Scientist: The target is the Activator of Hsp90 ATPase AHSA1-like N-terminal domain-containing protein from Parascaris univalens: MRIFEVVAEMSKSGEGDPQQIVEKRPDTVNVEFPPRLQRDATPWSKERLRELLEGGTVEKGPIVVKFTNFKKIDGEATAESRGSGAIVFPFKWNIELKFTVKVAGSDVEYEGYIEIPNLSDENEADNVDVTLSLETMGPYDAEIRHLFNNEVTAFIRKQMAVYIRVHS

The starting binder is a nanobody: QVQLQESGGGLVQAGGSLRLSCAASGTISDIPVMGWYRQAPGKERELVAGIIGGGFKMYADSVKSRFTISRDNAKNTVYLQMNSLKPEDTAVYYCAAQTRSNPDVLYWGQGTQVTVSS

In silico complex, binder last:
């Protein structure tokens, strides 16, 4: 019963595709004997991404960047077992993360957000792109853009490596 | 390349508990996925529990809420805490790992017998 219940749950995820026998290529790639297991990892992933990014800080000289909260975190993540028994973790995310910037010795503050578009399981951490949207203008614009192109991007890529891979 | 050593199996009465351990060794830098599988006589091997990334855990329905997978990343060791054991849990339990360099390949341990008597 328990083995068959696991198989039945996995088959709701599309294991028993009716096209498999007649329509799909009759190659051996569809010979899967371990029960497939599929689990929604979306709530866990949203919480994990929040843990990795919210409240993070990046400092350089007098400039302090603080990530505050998500403007957008849309997407999904799934954990699946394959026919080989191997477990895979497909995900895709569109992220917009708000920040503030404070400059020590000044009452100047900036606001904005970063975008991490199309984050998926096909990415490596070093090719995660970060786009800056600076919503405040002020005397430190150039320094802040430089910081985001370097230290902030590096911080984001480091945190994404933790999410993308098991190993820190 | 990767060697896995299970321990912790044995004979236990129904309702009892066991904790399995699996230590990974060898030439490895990154093991994104570890899991426990089991195979009862005359049946196919099935996934029991897996742990992905820094902590996403998945379980077969037959063991959900009774079994807990956990991982010590510093030791590359995965554990399976098995509570409220039933005779139907009797099987050889296998540890498996997937490395970042070979994600489609499962590295298997030799297995540890778990026998649950009624």
């Amino acid at each position: 019963m328990r083995i068959f219940e696991v198989v039945a749950e996995m088959s709701k995820s599309g294991e028993g595709d009716p096209q498999q026998i007649v329509e799909k290529r009759p190659d051996t790639v569809n010979v899967e004997f371990p029960p497939r297991l599929q689990r929604d990892a979306t709530p866990w992933s949203k919480e994990r991404l929040r843990e990795l990014l919210e409240g993070g800080t990046v400092e350089k000289g007098p400039i302090v960047v603080k990530f505050t909260n998500f403007k957008k975190i849309d997407g999904e993540a799934t954990a699946e077992s394959r026919g080989s028994g191997a477990i895979v973790f497909p995900f895709k995310w569109n992220i917009e993360l708000k920040f503030t910037v404070k400059v020590a010795g000044s009452d100047v503050e900036y606001e904005g957000y970063i975008e991490i578009p199309n984050l998926s399981d096909e990415n490596e951490a070093d090719n995660v792109d970060v786009t800056l949207s600076l919503e405040t203008m002020g005397p430190y614009d150039a320094e802040i853009r430089h910081l985001f192109n370097n230290e902030v991007t590096a911080f984001i890529r480091k945190q994404m490596a933790v999410y993308i891979r098991v190993h820190s | 390349q990767v060697q896995l050593q299970e321990s912790g199996g044995g004979l236990v009465q129904a309702g009892g508990s066991l904790r399995l351990s699996c230590a990974a060794s060898g030439t490895i830098s990154d093991i994104p996925v570890m899991g426990w599988y089991r195979q009862a006589p005359g049946k196919e091997r099935e996934l029991v529990a897996g742990i992905i990334g820094g902590g996403f855990k998945m379980y077969a329905d037959s063991v959900k809420s009774r079994f807990t997978i956990s991982r010590d990343n510093a030791k590359n060791t995965v554990y399976l805490q098995m509570n409220s054991l039933k005779p139907e849990d009797t099987a050889v339990y296998y540890c498996a790992a997937q490395t970042r360099s070979n994600p489609d390949v499962l590295y298997w341990g030799q297995g540890t017998q778990v026998t649950v008597s009624s």

Where does it sit?

Colleague: Across target strands bearing L37, R39, A79 and I87, with W44 and F89 alongside. Binder CDR2 covers this largely hydrophobic patch, CDR3 meets target G85 to I87, and CDR1 reaches H167 in the target's C-terminal tail. Numbering is sequential along each chain, with no antibody scheme. Every structure and outcome here is computed rather than measured.

Scientist: Binder M58 in CDR2 rests against target L37, R39, A79 and I87. What does M58I do?

Colleague: The modelled interaction is about unchanged, so methionine stays. Isoleucine keeps target R39 and I87 but loses the other two, suggesting some tolerance for a shorter hydrophobic side chain.

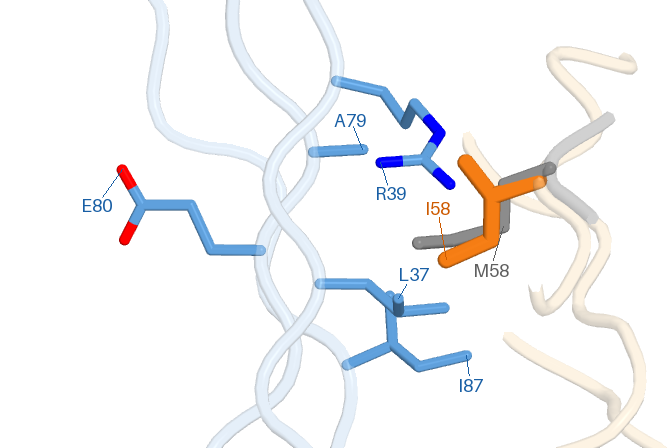
M58I with target L37, R39, A79 and I87, the old side chain gray, the new one orange and target residues blue. Here and below, any dashes link polar atoms that lie close in one sampled model; the text counts only contacts that most of the models share.

Scientist: What about M58W, Y59L, Q98V and R100D together? Binder M58 covers that patch, Y59's backbone bonds to target R39, Q98 touches target A86 and hydrogen-bonds to I87's backbone, and R100 lies against target R165.

Colleague: The modelled interaction gets much weaker. Binder W58 and L59 preserve their contacts and D100 forms a salt bridge with target R165, but V98 has no lasting contact. Valine's side chain cannot replace glutamine's hydrogen bond, a plausible cause that this mutant doesn't isolate.

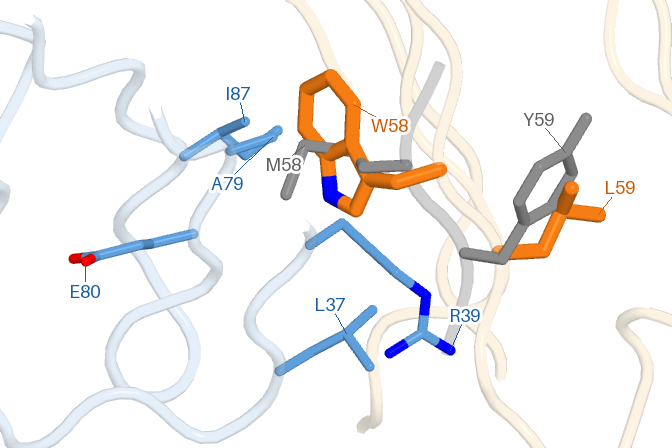
M58W and Y59L beside target L37, R39, A79 and I87.

Scientist: Binder P32 in CDR1 only grazes target V166. And P32K?

Colleague: Little difference is expected, and it isn't kept. Lysine brushes target I164 to V166. Binder I31 and G54 gain backbone hydrogen bonds with target V166 and Y163, respectively, so the contacts don't explain the flat result.

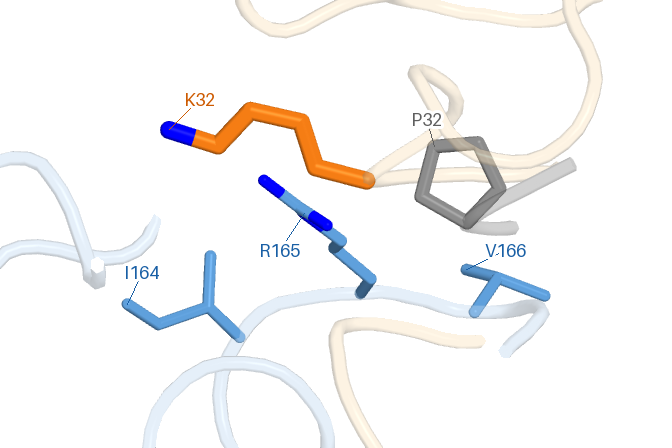
P32K near target I164, R165 and V166.

Scientist: And P32I, replacing the same proline beside target V166?

Colleague: That is expected to help, and it becomes the running best. Isoleucine itself only skims target I164 and V166, but binder I31 now pairs backbones with V166 and leans on V166 and H167. Removing proline may let the loop settle against the tail. Lysine allows that hydrogen bond too, so a hydrophobic side chain perhaps suits these neighbors better.

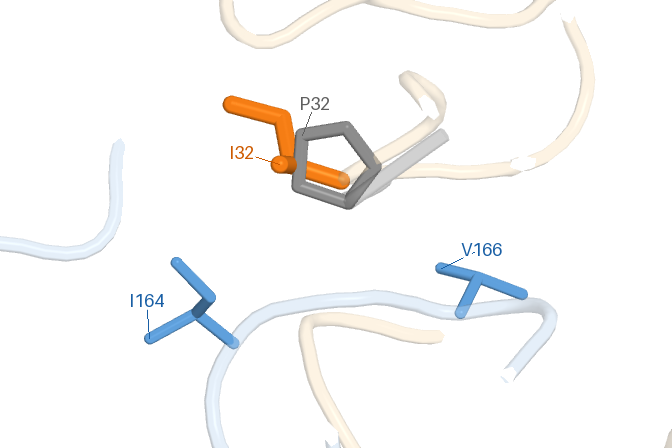
P32I with target I164 and V166, the old binder overlaid on the new pose.

Scientist: Take V33T, I52T, Y59I and L106F. Binder V33 touches target I87, I52 touches I87 and F89, Y59's backbone bonds to R39, and L106 covers G85 and A86.

Colleague: This mutant is expected to hurt. Binder T33 adds a hydrogen bond to target I87's backbone and F106 keeps its contacts, but T52 loses I87 and I59 loses R39. Binder M58 also leaves both. Thinner hydrophobic coverage may be responsible, though the mutations can't be separated here.

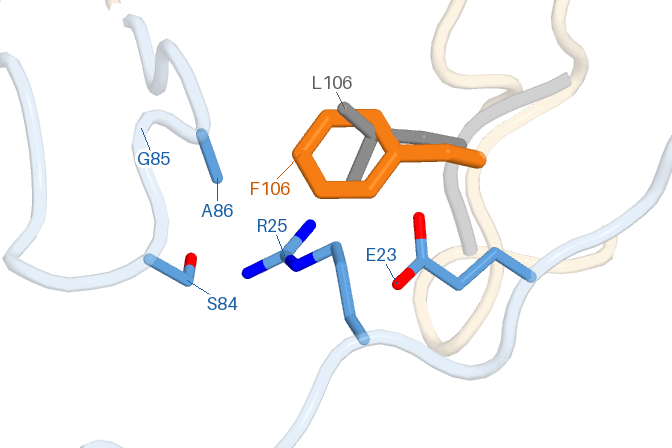
L106F with target S84, G85 and A86, the old binder overlaid on the new pose.

Scientist: Binder G53 in CDR2 lightly contacts target Y163 to V166. How does G53T fare?

Colleague: The modelled interaction gets weaker. Threonine brushes only target V166, and binder I31 loses its backbone bond and packing with the tail. Glycine's small size or backbone freedom probably permits that close approach.

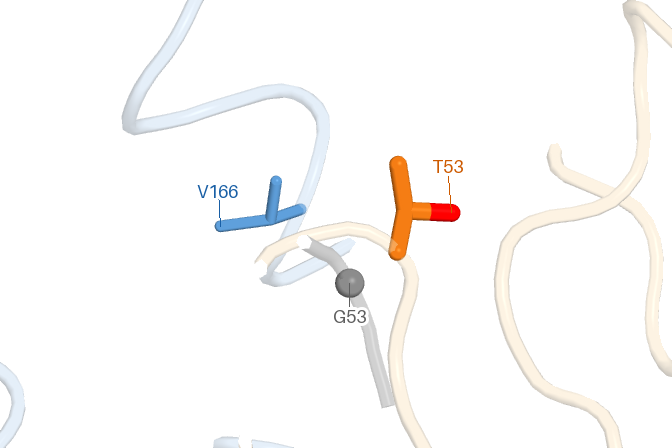
G53T with target V166, the old binder overlaid on the new pose.

Scientist: Suppose S29G, I31F, G53L and L106M come together. Binder S29 and I31 bond through their backbones to target R165 and V166, G53 borders that tail, and L106 rests on target G85 and A86.

Colleague: They are expected to hurt badly. Binder G29 and F31 have no stable contacts, L53 just reaches target V166, and M106 keeps only G85. Losing the tail again fits a need for glycine at binder position 53, although the other mutations may contribute.

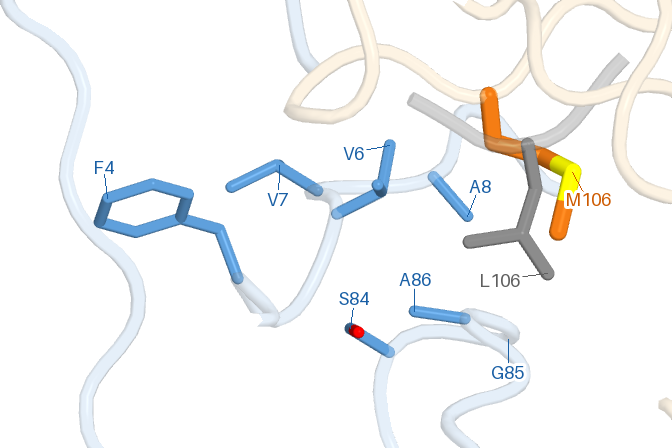
L106M among target F4, V6, V7, G85 and A86.

Scientist: Binder K57 in CDR2 has no consistent target contact. What happens with K57T?

Colleague: The modelled interaction holds about level, leaving P32I alone as the running best. Binder T57's backbone bonds to target R39 while binder Y59 loses its equivalent bond, so gains and losses may cancel.

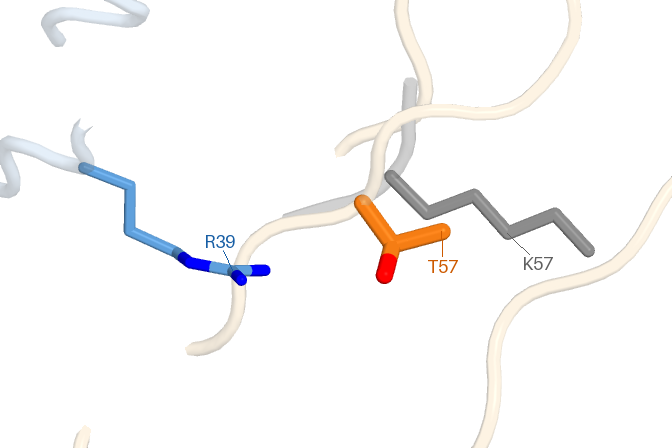
K57T beside target R39.

Scientist: What about I52T alone? The binder's isoleucine sits against target I87 and F89.

Colleague: It is expected to hurt. Threonine keeps target F89 but loses I87, and binder R100 loses a salt bridge with target D126 as the pose shifts. New backbone bonds from binder G54 don't make up the difference. A smaller, polar residue seems poorly matched to this hydrophobic patch.

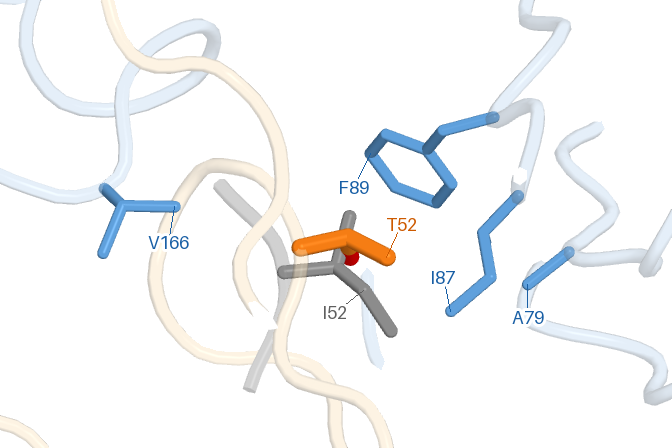
I52T with target A79, I87, F89 and V166.

Scientist: Binder I28 in CDR1 makes glancing contact with target H167. And I28V?

Colleague: No real change is expected, so isoleucine remains. Valine grazes the same histidine, while binder I31 loses its contact there. Such a peripheral side chain can apparently spare a carbon.

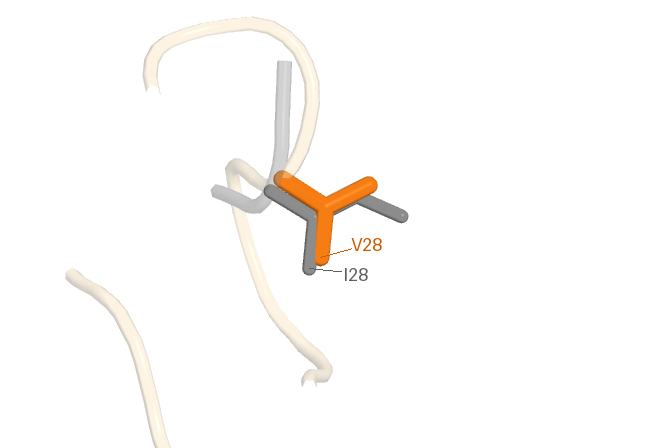
I28V, with no target residue close enough to be drawn.

Scientist: Consider M34R, F56R, M58L and P103I. Binder M34 touches target V166, F56 lies against R39, A41, W44 and A79, and M58 covers L37, R39, A79 and I87. Binder P103 has no regular partner.

Colleague: The modelled interaction gets far weaker, and the binder can't be placed reliably, so the new contacts are unknown. Exchanging two hydrophobic contact residues for arginines, one beside target R39, could be costly, but that is only an inference.

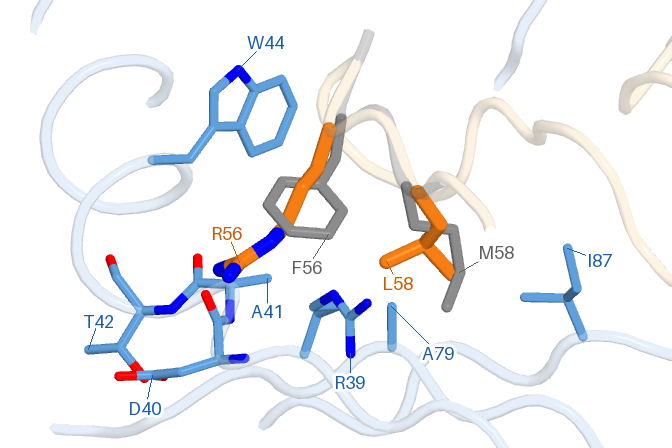
F56R and M58L overlaid on the earlier pose, with target R39, A41, W44, A79 and I87.

Scientist: How about D30E, K57T, P103K and D104E? None of these binder positions holds a steady contact in the running best.

Colleague: The modelled interaction gets stronger, and all four join P32I in the running best. Only K103 gains a direct contact, a hydrogen bond to target D121's backbone. Binder I28 picks up target H167, while binder Y59 and D61 lose their bonds to target R39. The contacts offer no clear explanation, and no single mutation can take the credit.

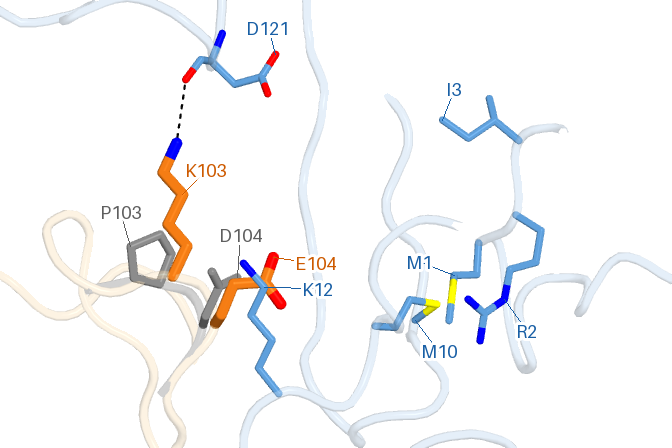
D104E and P103K with target M1, R2, K12 and D121.

Scientist: Now I28M, S29R, I52R and G53T. Binder I28 touches target H167, S29 bonds to R165, I52 covers A79, I87 and F89, and G53 skirts the tail.

Colleague: This combination is expected to hurt greatly. The binder adopts a different pose, with M28 and R29 disengaged. Its R52 leaves target A79 and I87 and bonds to the backbones of V166 and H167. Positions 52 and 53 are each sensitive alone, so both are plausible contributors.

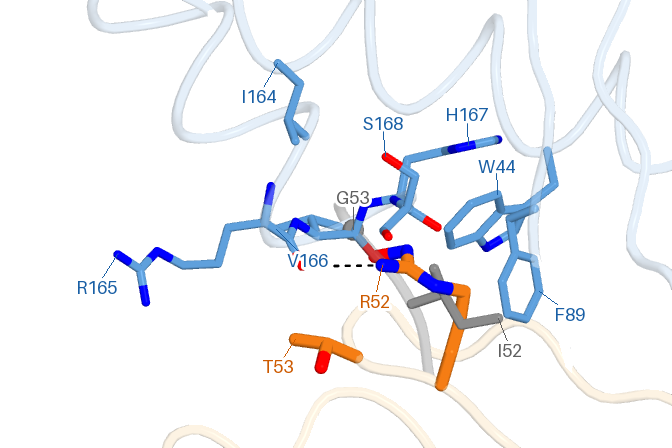
I52R and G53T with target W44, F89, V166 and H167.

Scientist: Binder K103 in CDR3 bonds to target D121's backbone. What does K103V do?

Colleague: It leaves the modelled interaction much the same, and lysine stays. Valine loses that bond and merely brushes target A86, while the binder's framework gains contacts with target F33 and P34. Either the bond matters little or these contacts compensate.

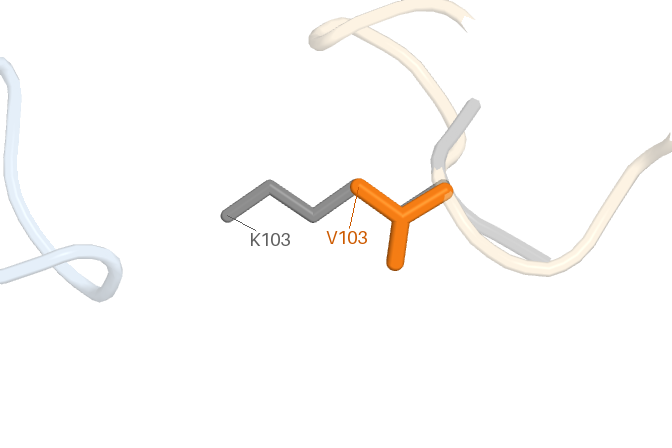
K103V, the old binder overlaid on the new pose, with no target residue near enough to draw.

Scientist: Binder Y59 now only skims target L37. And Y59F?

Colleague: It is expected neither to help nor to hurt, so tyrosine is retained. Phenylalanine skims the same residue, and the shifted framework meets target F33 and P34. The hydroxyl appears dispensable.

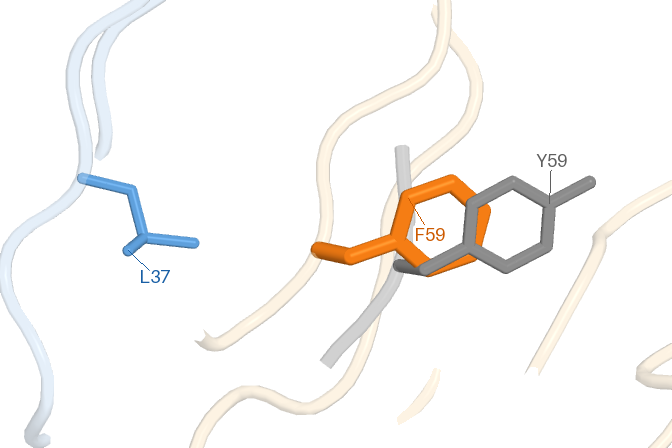
Y59F beside target L37.

Scientist: Which design is best overall?

Colleague: The one carrying D30E, P32I, K57T, P103K and D104E. Its interface is confidently predicted, and its modelled interaction is far stronger than the starting binder's: QVQLQESGGGLVQAGGSLRLSCAASGTISEIIVMGWYRQAPGKERELVAGIIGGGFTMYADSVKSRFTISRDNAKNTVYLQMNSLKPEDTAVYYCAAQTRSNKEVLYWGQGTQVTVSS

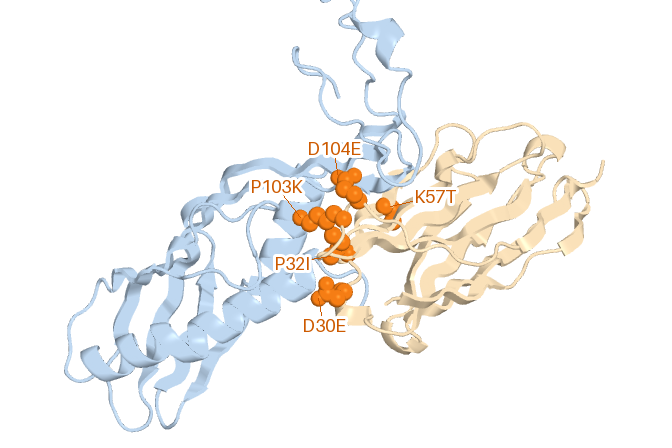
The final complex, target pale blue and binder pale orange, with side chains that differ from the start as orange spheres.

Scientist: So what does this target want from a binder?

Colleague: The predictions favor hydrophobic coverage of the patch around target A79 and I87, supplied by binder I52, F56 and M58. Evidence is clearest for I52, while position 58 also accepts isoleucine. Beside them, binder Q98 and Y37 offer polar side chains to the backbones of target I87 and G85, though neither is tested alone.

They also favor backbone pairing with the target's tail through binder S29, I31 and G54, apparently supported by isoleucine at 32 and glycine at 53. Binder positions 28, 57, 59 and 103 tolerate the single mutations tried. What the predictions disfavor is a polar residue at 52, added bulk at 53 and, less certainly, arginine at 34 or 56 or the loss of Q98's hydrogen bond.